Scientist: The target is the regulatory protein RecX from Bacillota.

Target sequence: MAGDDAPGALERAARQHALRLLGRCAYTRAELKAKLAEKGLPASAIEAALLFVARCGYLNDVEVARREAERCFTEKGWGPYRVRERLRRRGLTSELIADVLAAYDEDKVRALCLAAAEKKARQLRPVGAGRVKARVWHYLARRGFPLDVIEWCLNRLPMEESETGTP

Starting minibinder: DDEEDEDDEKYLLLFFQNNFEEIKHQLRSGGPEEVIKSELKRLIRLAKSGSGDMLDKIKKYIKNGDDDVFADLLEEVLEEQ

The predicted pose of the binder on its target:
Amino acid sequence: MAGDDAPGALERAARQHALRLLGRCAYTRAELKAKLAEKGLPASAIEAALLFVARCGYLNDVEVARREAERCFTEKGWGPYRVRERLRRRGLTSELIADVLAAYDEDKVRALCLAAAEKKARQLRPVGAGRVKARVWHYLARRGFPLDVIEWCLNRLPMEESETGTP
Amino acid sequence: DDEEDEDDEKYLLLFFQNNFEEIKHQLRSGGPEEVIKSELKRLIRLAKSGSGDMLDKIKKYIKNGDDDVFADLLEEVLEEQ
């Protein structure tokens, strides 16, 4: 039957809603699915709409993950642990997250960590904050840098004799 | 300051969880046990020097996992400290 090959009214509604949402921002597949479910659309219509927009090239979890990771690393100055958690919260799979994070090798992460550490240390010294190295350590840990990277970074910071405390 | 400064404890816990997961991975991959144990001891000392309840939250996280070998190693190290 020729009409049976065309999407039904509910599937067309799901497609239109998905396209409208994607026109506003770059959703992950998981986020878009959740937004369509909030509209009360049947699961079959949602899945058909997701397949349709994916085939059109409007769903690209890889590109979303890459852009979000770069923003987190470069604009927010986060380390890998915190970036991983952000990507996980956006519904990205562990495999995709690992692939995206692999582009940020140890040298890149060390450079990001050192930049963050130098900036924080510079903020702390003028106000007379005690235990600058220990405070920088906690700052870097909260931003999601691995322990070995933090320790490497702190050994490279200029050191005052009174600032040898541990976290 | 940080993005919101809303939850220092949350992000510090995330840091420890991830570092413990790295240790678990090394153990599963057959890494040298003495190195793994030394790293674990250091991480535990750091957790103790932070929040007073941080170590308890970490223990709860680890016990809720399915890695009995790692859990046994952690208990051994905690008793040595």

Colleague: Every structure and binding outcome here is predicted by computation, and none is measured.

Scientist: What does Leu12→Met do in the binder's first helix?

Colleague: It is predicted to be advantageous and becomes the running best. Leucine only grazes the target's Trp137, His138, Ala141 and Arg142, whereas methionine settles against them, perhaps because it is longer and more flexible. Binder Asp8 also gains a hydrogen bond to target His138.

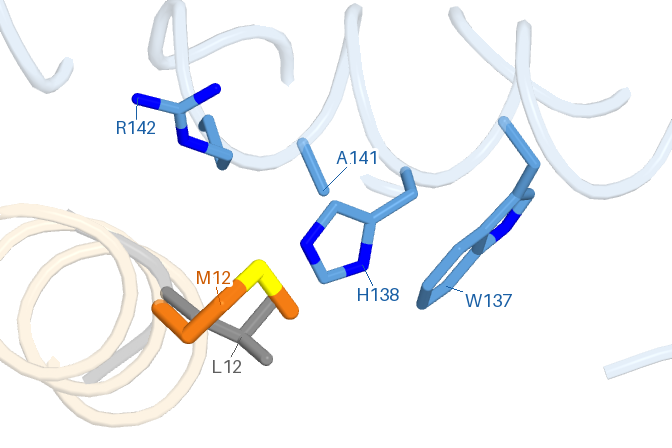
Leu12→Met, with the old side chain gray, the new one orange, and target Trp137, His138, Ala141 and Arg142 blue. Only one of the repeated predictions is pictured each time, with dashes for its possible hydrogen bonds; a bond that most other predictions lack is treated as absent in the text.

Scientist: And Glu39→Lys, in the second helix?

Colleague: The prediction is advantageous, so it carries forward. Glutamate has no lasting partner, but lysine lies against target Leu147 and Asp148 and forms a salt bridge with the latter. Binder Arg42 also pairs with Asp148, while binder Leu46 leaves Leu147. Positive charge seems to suit this acidic spot.

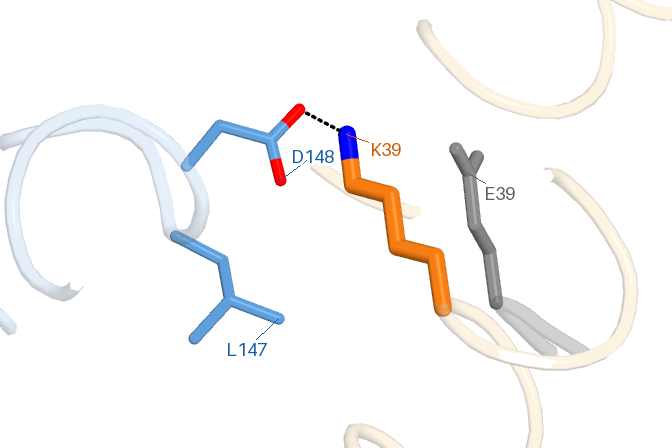
Glu39→Lys beside target Leu147 and Asp148.

Scientist: How does Leu14→Ile fare in the first helix?

Colleague: It is predicted to be tolerated, without gain, so leucine stays. Both isomers rest on target Glu85, and isoleucine's added contact with target Tyr81 brings no evident benefit.

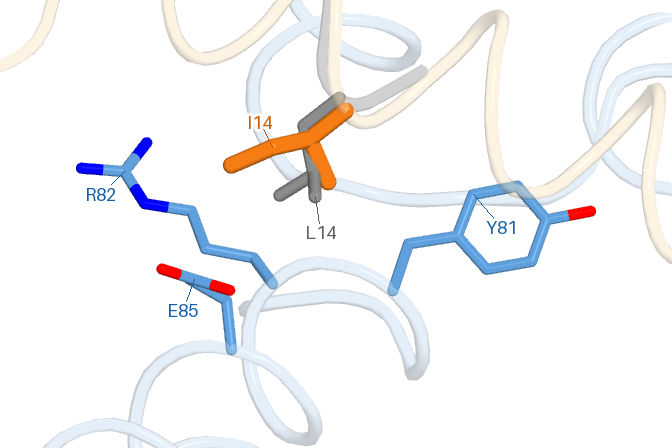
Leu14→Ile with target Tyr81, Arg82 and Glu85.

Scientist: What about Asn18→Gly, Glu22→Asp, Lys41→Ser and Leu46→Ala together?

Colleague: The set is predicted to be advantageous, and all four join the running best. Asn18 touches target Tyr81 and hydrogen-bonds to target Arg84; glycine instead bonds to Tyr81 through its backbone. The shorter Asp22 keeps glutamate's hydrogen bond and contact with Tyr81, Ala46 still meets target Trp137, and position 41 stays unengaged.

Binder Asn19 adds a backbone bond to Tyr81 and contact with target Leu147, while binder Phe15 leaves Tyr81. Smaller residues may let the helix sit closer, but no single swap can take the credit.

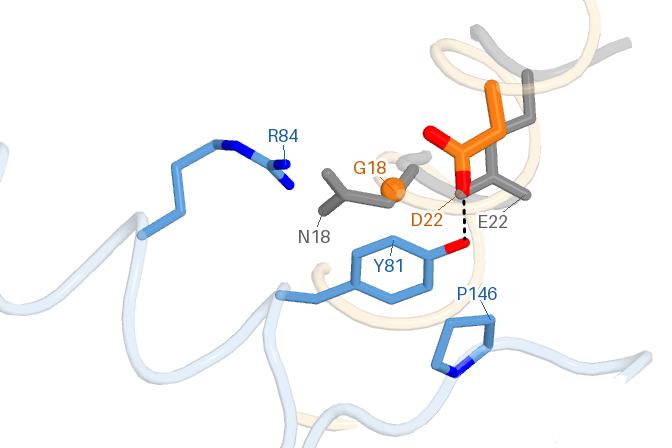
Glu22→Asp and Asn18→Gly with target Tyr81, Arg84 and Pro146.

Scientist: What comes of Glu3→Gln, Lys10→Gln, Phe15→Leu and Lys39→Ser?

Colleague: They are predicted to be severely damaging and are dropped. The binder shifts, and Leu15 meets target Tyr81, Arg142 and Gly144 instead of phenylalanine's hydrophobic patch of Trp137, Ala141, Leu147 and Ile150. Salt bridges from positions 3 and 39 to target Arg82 and Asp148 vanish. These losses probably outweigh any relief from removing Lys10's positive charge near target Arg89.

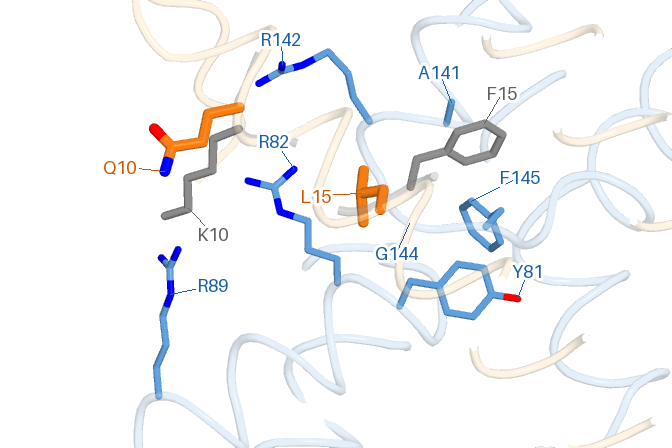
Phe15→Leu and Lys10→Gln with target residues including Tyr81, Arg89, Ala141 and Arg142.

Scientist: And Glu4→Thr, in the binder's opening loop?

Colleague: Predicted to be neutral, it is not kept. Glutamate only brushes target Arg142 and threonine has no regular partner, so there seems little to lose.

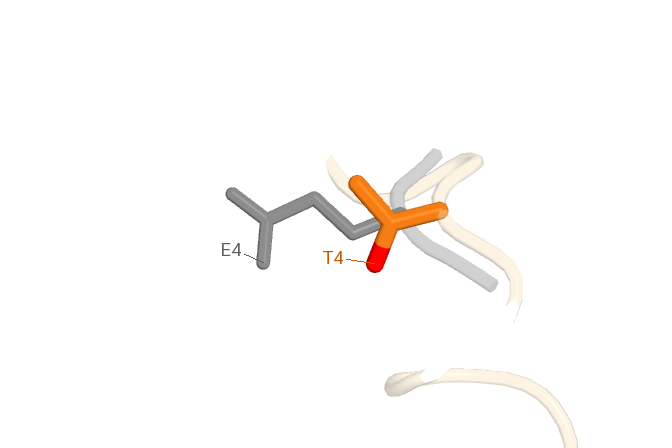
Glu4→Thr, with no target residue near enough to show.

Scientist: The next trial combines Phe15→Leu, Asn19→Phe, Asp22→Glu and Arg42→Lys.

Colleague: That is predicted to be very damaging, and the running best stands. The binder moves, with Leu15 trading the hydrophobic patch for target Tyr81. Phe19 touches target Tyr81, Ala141 and Leu147 but loses asparagine's hydrogen bonds. Lys42, though still positive, gives up the salt bridges to target Asp148 and Glu151, while Glu22 keeps a bond to Tyr81. Any of these losses could contribute.

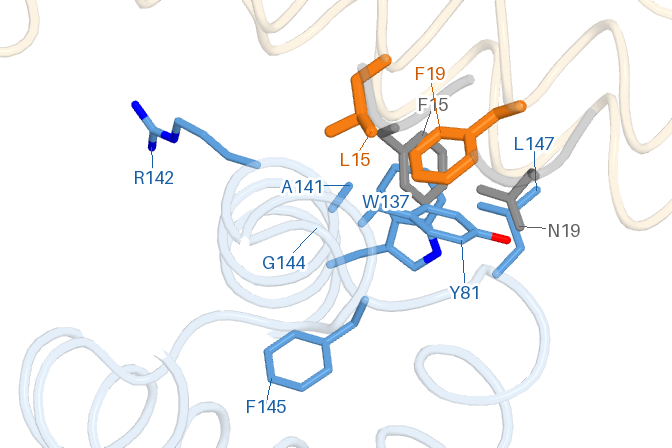
Phe15→Leu and Asn19→Phe with target residues including Tyr81, Trp137, Ala141 and Leu147.

Scientist: What happens with Tyr11→Asn, in the first helix?

Colleague: It is predicted to be tolerated, though no better, so tyrosine remains. Asparagine also lies against target Arg82 and Arg142, suggesting the ring is dispensable. Binder Asp8 loses its bond to target His138, and binder Met12 slips off Trp137 and His138, without apparent cost.

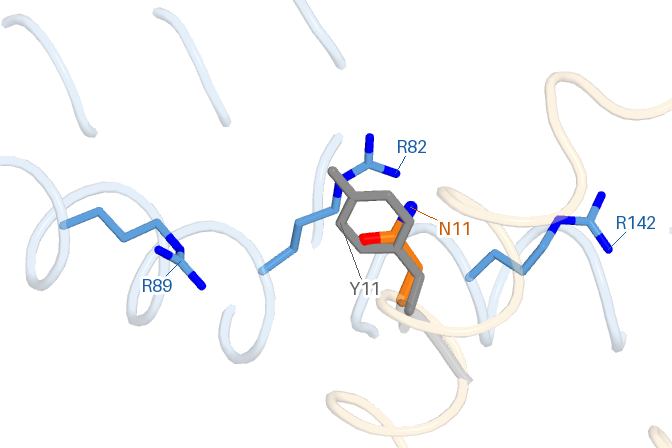
Tyr11→Asn with target Arg82, Arg89 and Arg142.

Scientist: And Leu43→Glu, in the second helix?

Colleague: This swap is predicted to be damaging and is discarded. Leucine sits against target Leu147, which glutamate hardly reaches. A charged group is probably a poor neighbour for that hydrophobic side chain.

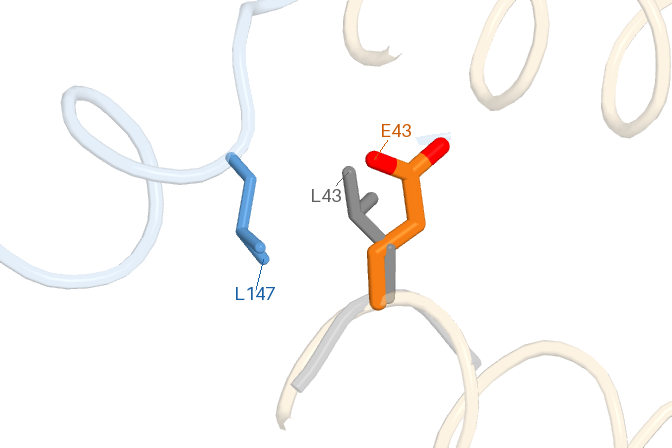
Leu43→Glu beside target Leu147.

Scientist: How about Glu34→Asp, in the same helix?

Colleague: The predicted effect is neutral, leaving the running best unchanged. Neither acid engages the target consistently.

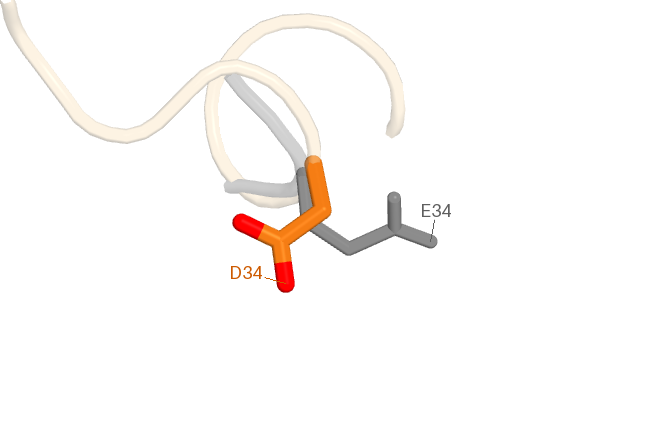
Glu34→Asp, with no target residue close enough to draw.

Scientist: What do Phe15→Trp, Asn19→Met, Asp22→Val and Arg42→Leu do?

Colleague: Together they are predicted to be highly damaging, and none is kept. Although the binder shifts, Trp15 still covers the hydrophobic patch and adds a hydrogen bond to the backbone of target Phe145. But Met19 and Val22 lose the bonds to target Tyr81, Met19 also loses the one to target Leu147's backbone, and Leu42 exchanges its salt bridges for contact with target Trp137. Greasy contacts apparently cannot replace these polar ones, though tryptophan's own effect is unresolved.

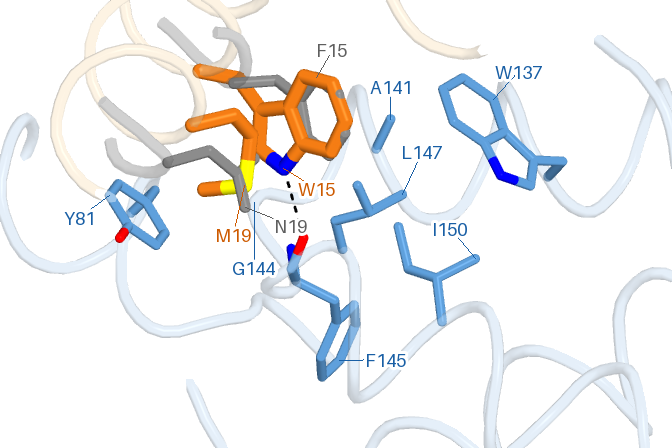
Phe15→Trp and Asn19→Met with target residues including Tyr81, Trp137, Phe145 and Leu147.

Scientist: What does Leu14→Ile do on the present running best?

Colleague: Again it is predicted to be tolerated, with no gain, and leucine stays. Isoleucine keeps target Glu85 and adds Tyr81, while binder Asn19 loses its backbone bond to that tyrosine.

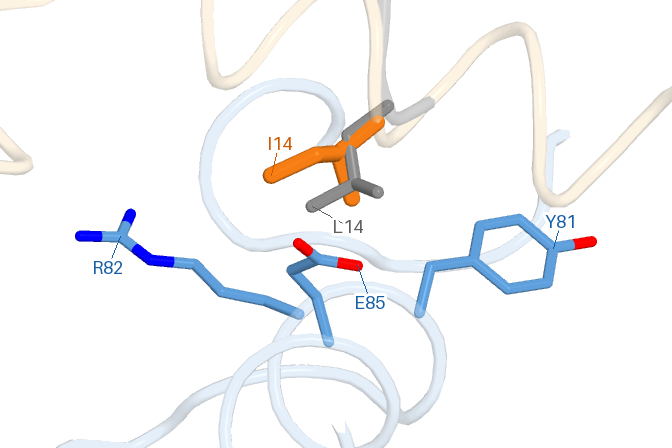
Leu14→Ile near target Tyr81, Arg82 and Glu85.

Scientist: And Asp8→Lys, in the first helix?

Colleague: The reversal is predicted to be tolerated, but is not adopted. Aspartate's salt bridge to target Arg142 and hydrogen bond to target His138 disappear, and lysine rests against Arg142 despite their like charges. The contacts don't explain why this costs so little.

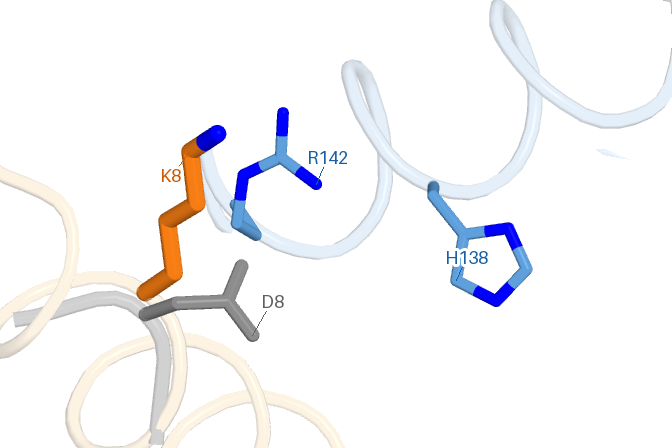
Asp8→Lys with target His138 and Arg142.

Scientist: What about Tyr11→Phe, Asn19→Asp, Asp22→Ala and Lys39→Gln?

Colleague: The combination is predicted to be severely damaging and is set aside. The binder cannot be placed reliably, so its new contacts are unknown. Tyr11, which lies against target Arg82 and Arg142, loses only a hydroxyl. The other swaps plausibly disrupt the hydrogen bonds around target Tyr81 and Leu147 and the salt bridge to Asp148, but their effects can't be separated.

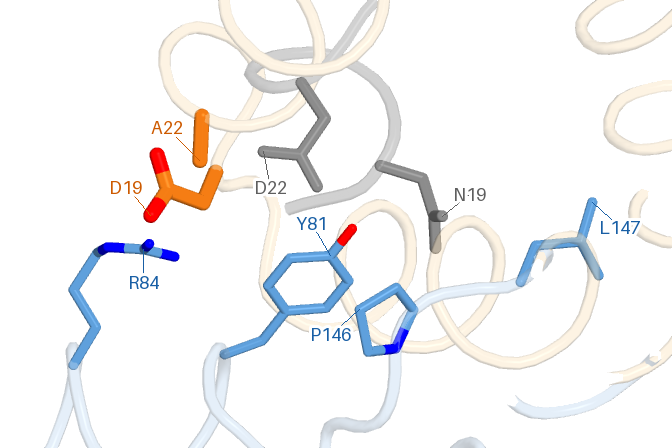
Asn19→Asp and Asp22→Ala, overlaid on the earlier design's pose, with target Tyr81, Arg84, Pro146 and Leu147.

Scientist: How does Asn64→Asp fare, in the third helix?

Colleague: It is predicted to be neutral, so asparagine stays. Neither residue holds a contact with the target.

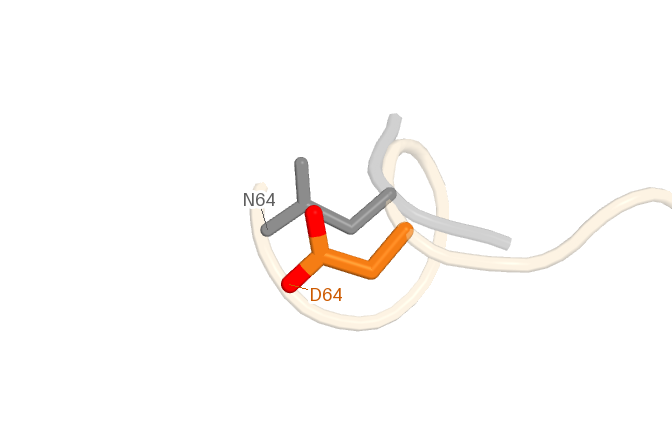
Asn64→Asp, with no target residue within drawing range.

Scientist: And Glu3→Asp, in the opening loop?

Colleague: Tolerated is the prediction, with no change to the running best. Glutamate pairs with target Arg82, whereas aspartate lies against target Tyr139 and Arg143, with a hydrogen bond to the first and a salt bridge to the second. One set of partners may simply offset the other.

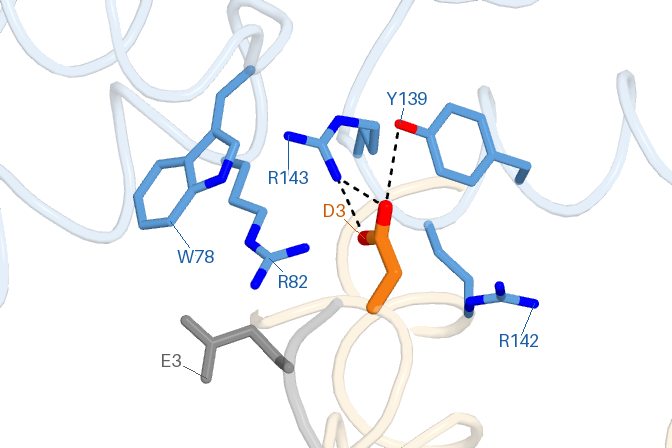
Glu3→Asp with target Trp78, Arg82, Tyr139, Arg142 and Arg143.

Scientist: Which design is best overall?

Colleague: The one carrying Leu12→Met, Asn18→Gly, Glu22→Asp, Glu39→Lys, Lys41→Ser and Leu46→Ala. These are predicted to be strongly advantageous over the start, with a confidently modelled interface.

Final sequence: DDEEDEDDEKYMLLFFQGNFEDIKHQLRSGGPEEVIKSKLSRLIRAAKSGSGDMLDKIKKYIKNGDDDVFADLLEEVLEEQ

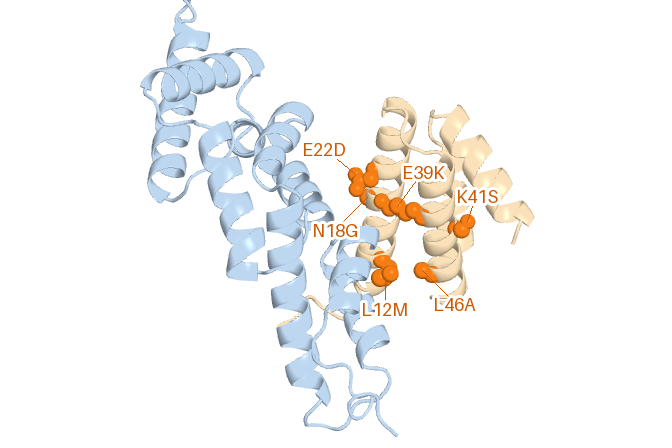
The final complex, with the target pale blue, the binder pale orange and the changed side chains as orange spheres.

Scientist: So what does this target want from a binder?

Colleague: The predictions favor a hydrophobic centre: binder Phe15 on target Trp137, Ala141, Leu147 and Ile150, with a flexible methionine at 12 and a nonpolar leucine at 43. Around target Tyr81, they favor small residues and hydrogen bonding, supplied by binder Gly18, Asn19 and Asp22. Facing target Asp148 and Glu151, they favor positive charge from binder Lys39 and Arg42.

They disfavor an acid at binder position 43, and combinations that disturb 15, 19, 22, 39 and 42, although the evidence for 15, 18, 19, 22 and 42 comes only from grouped swaps. Binder positions 3, 4, 8, 11, 14, 34 and 64 appear forgiving of the single swaps tried.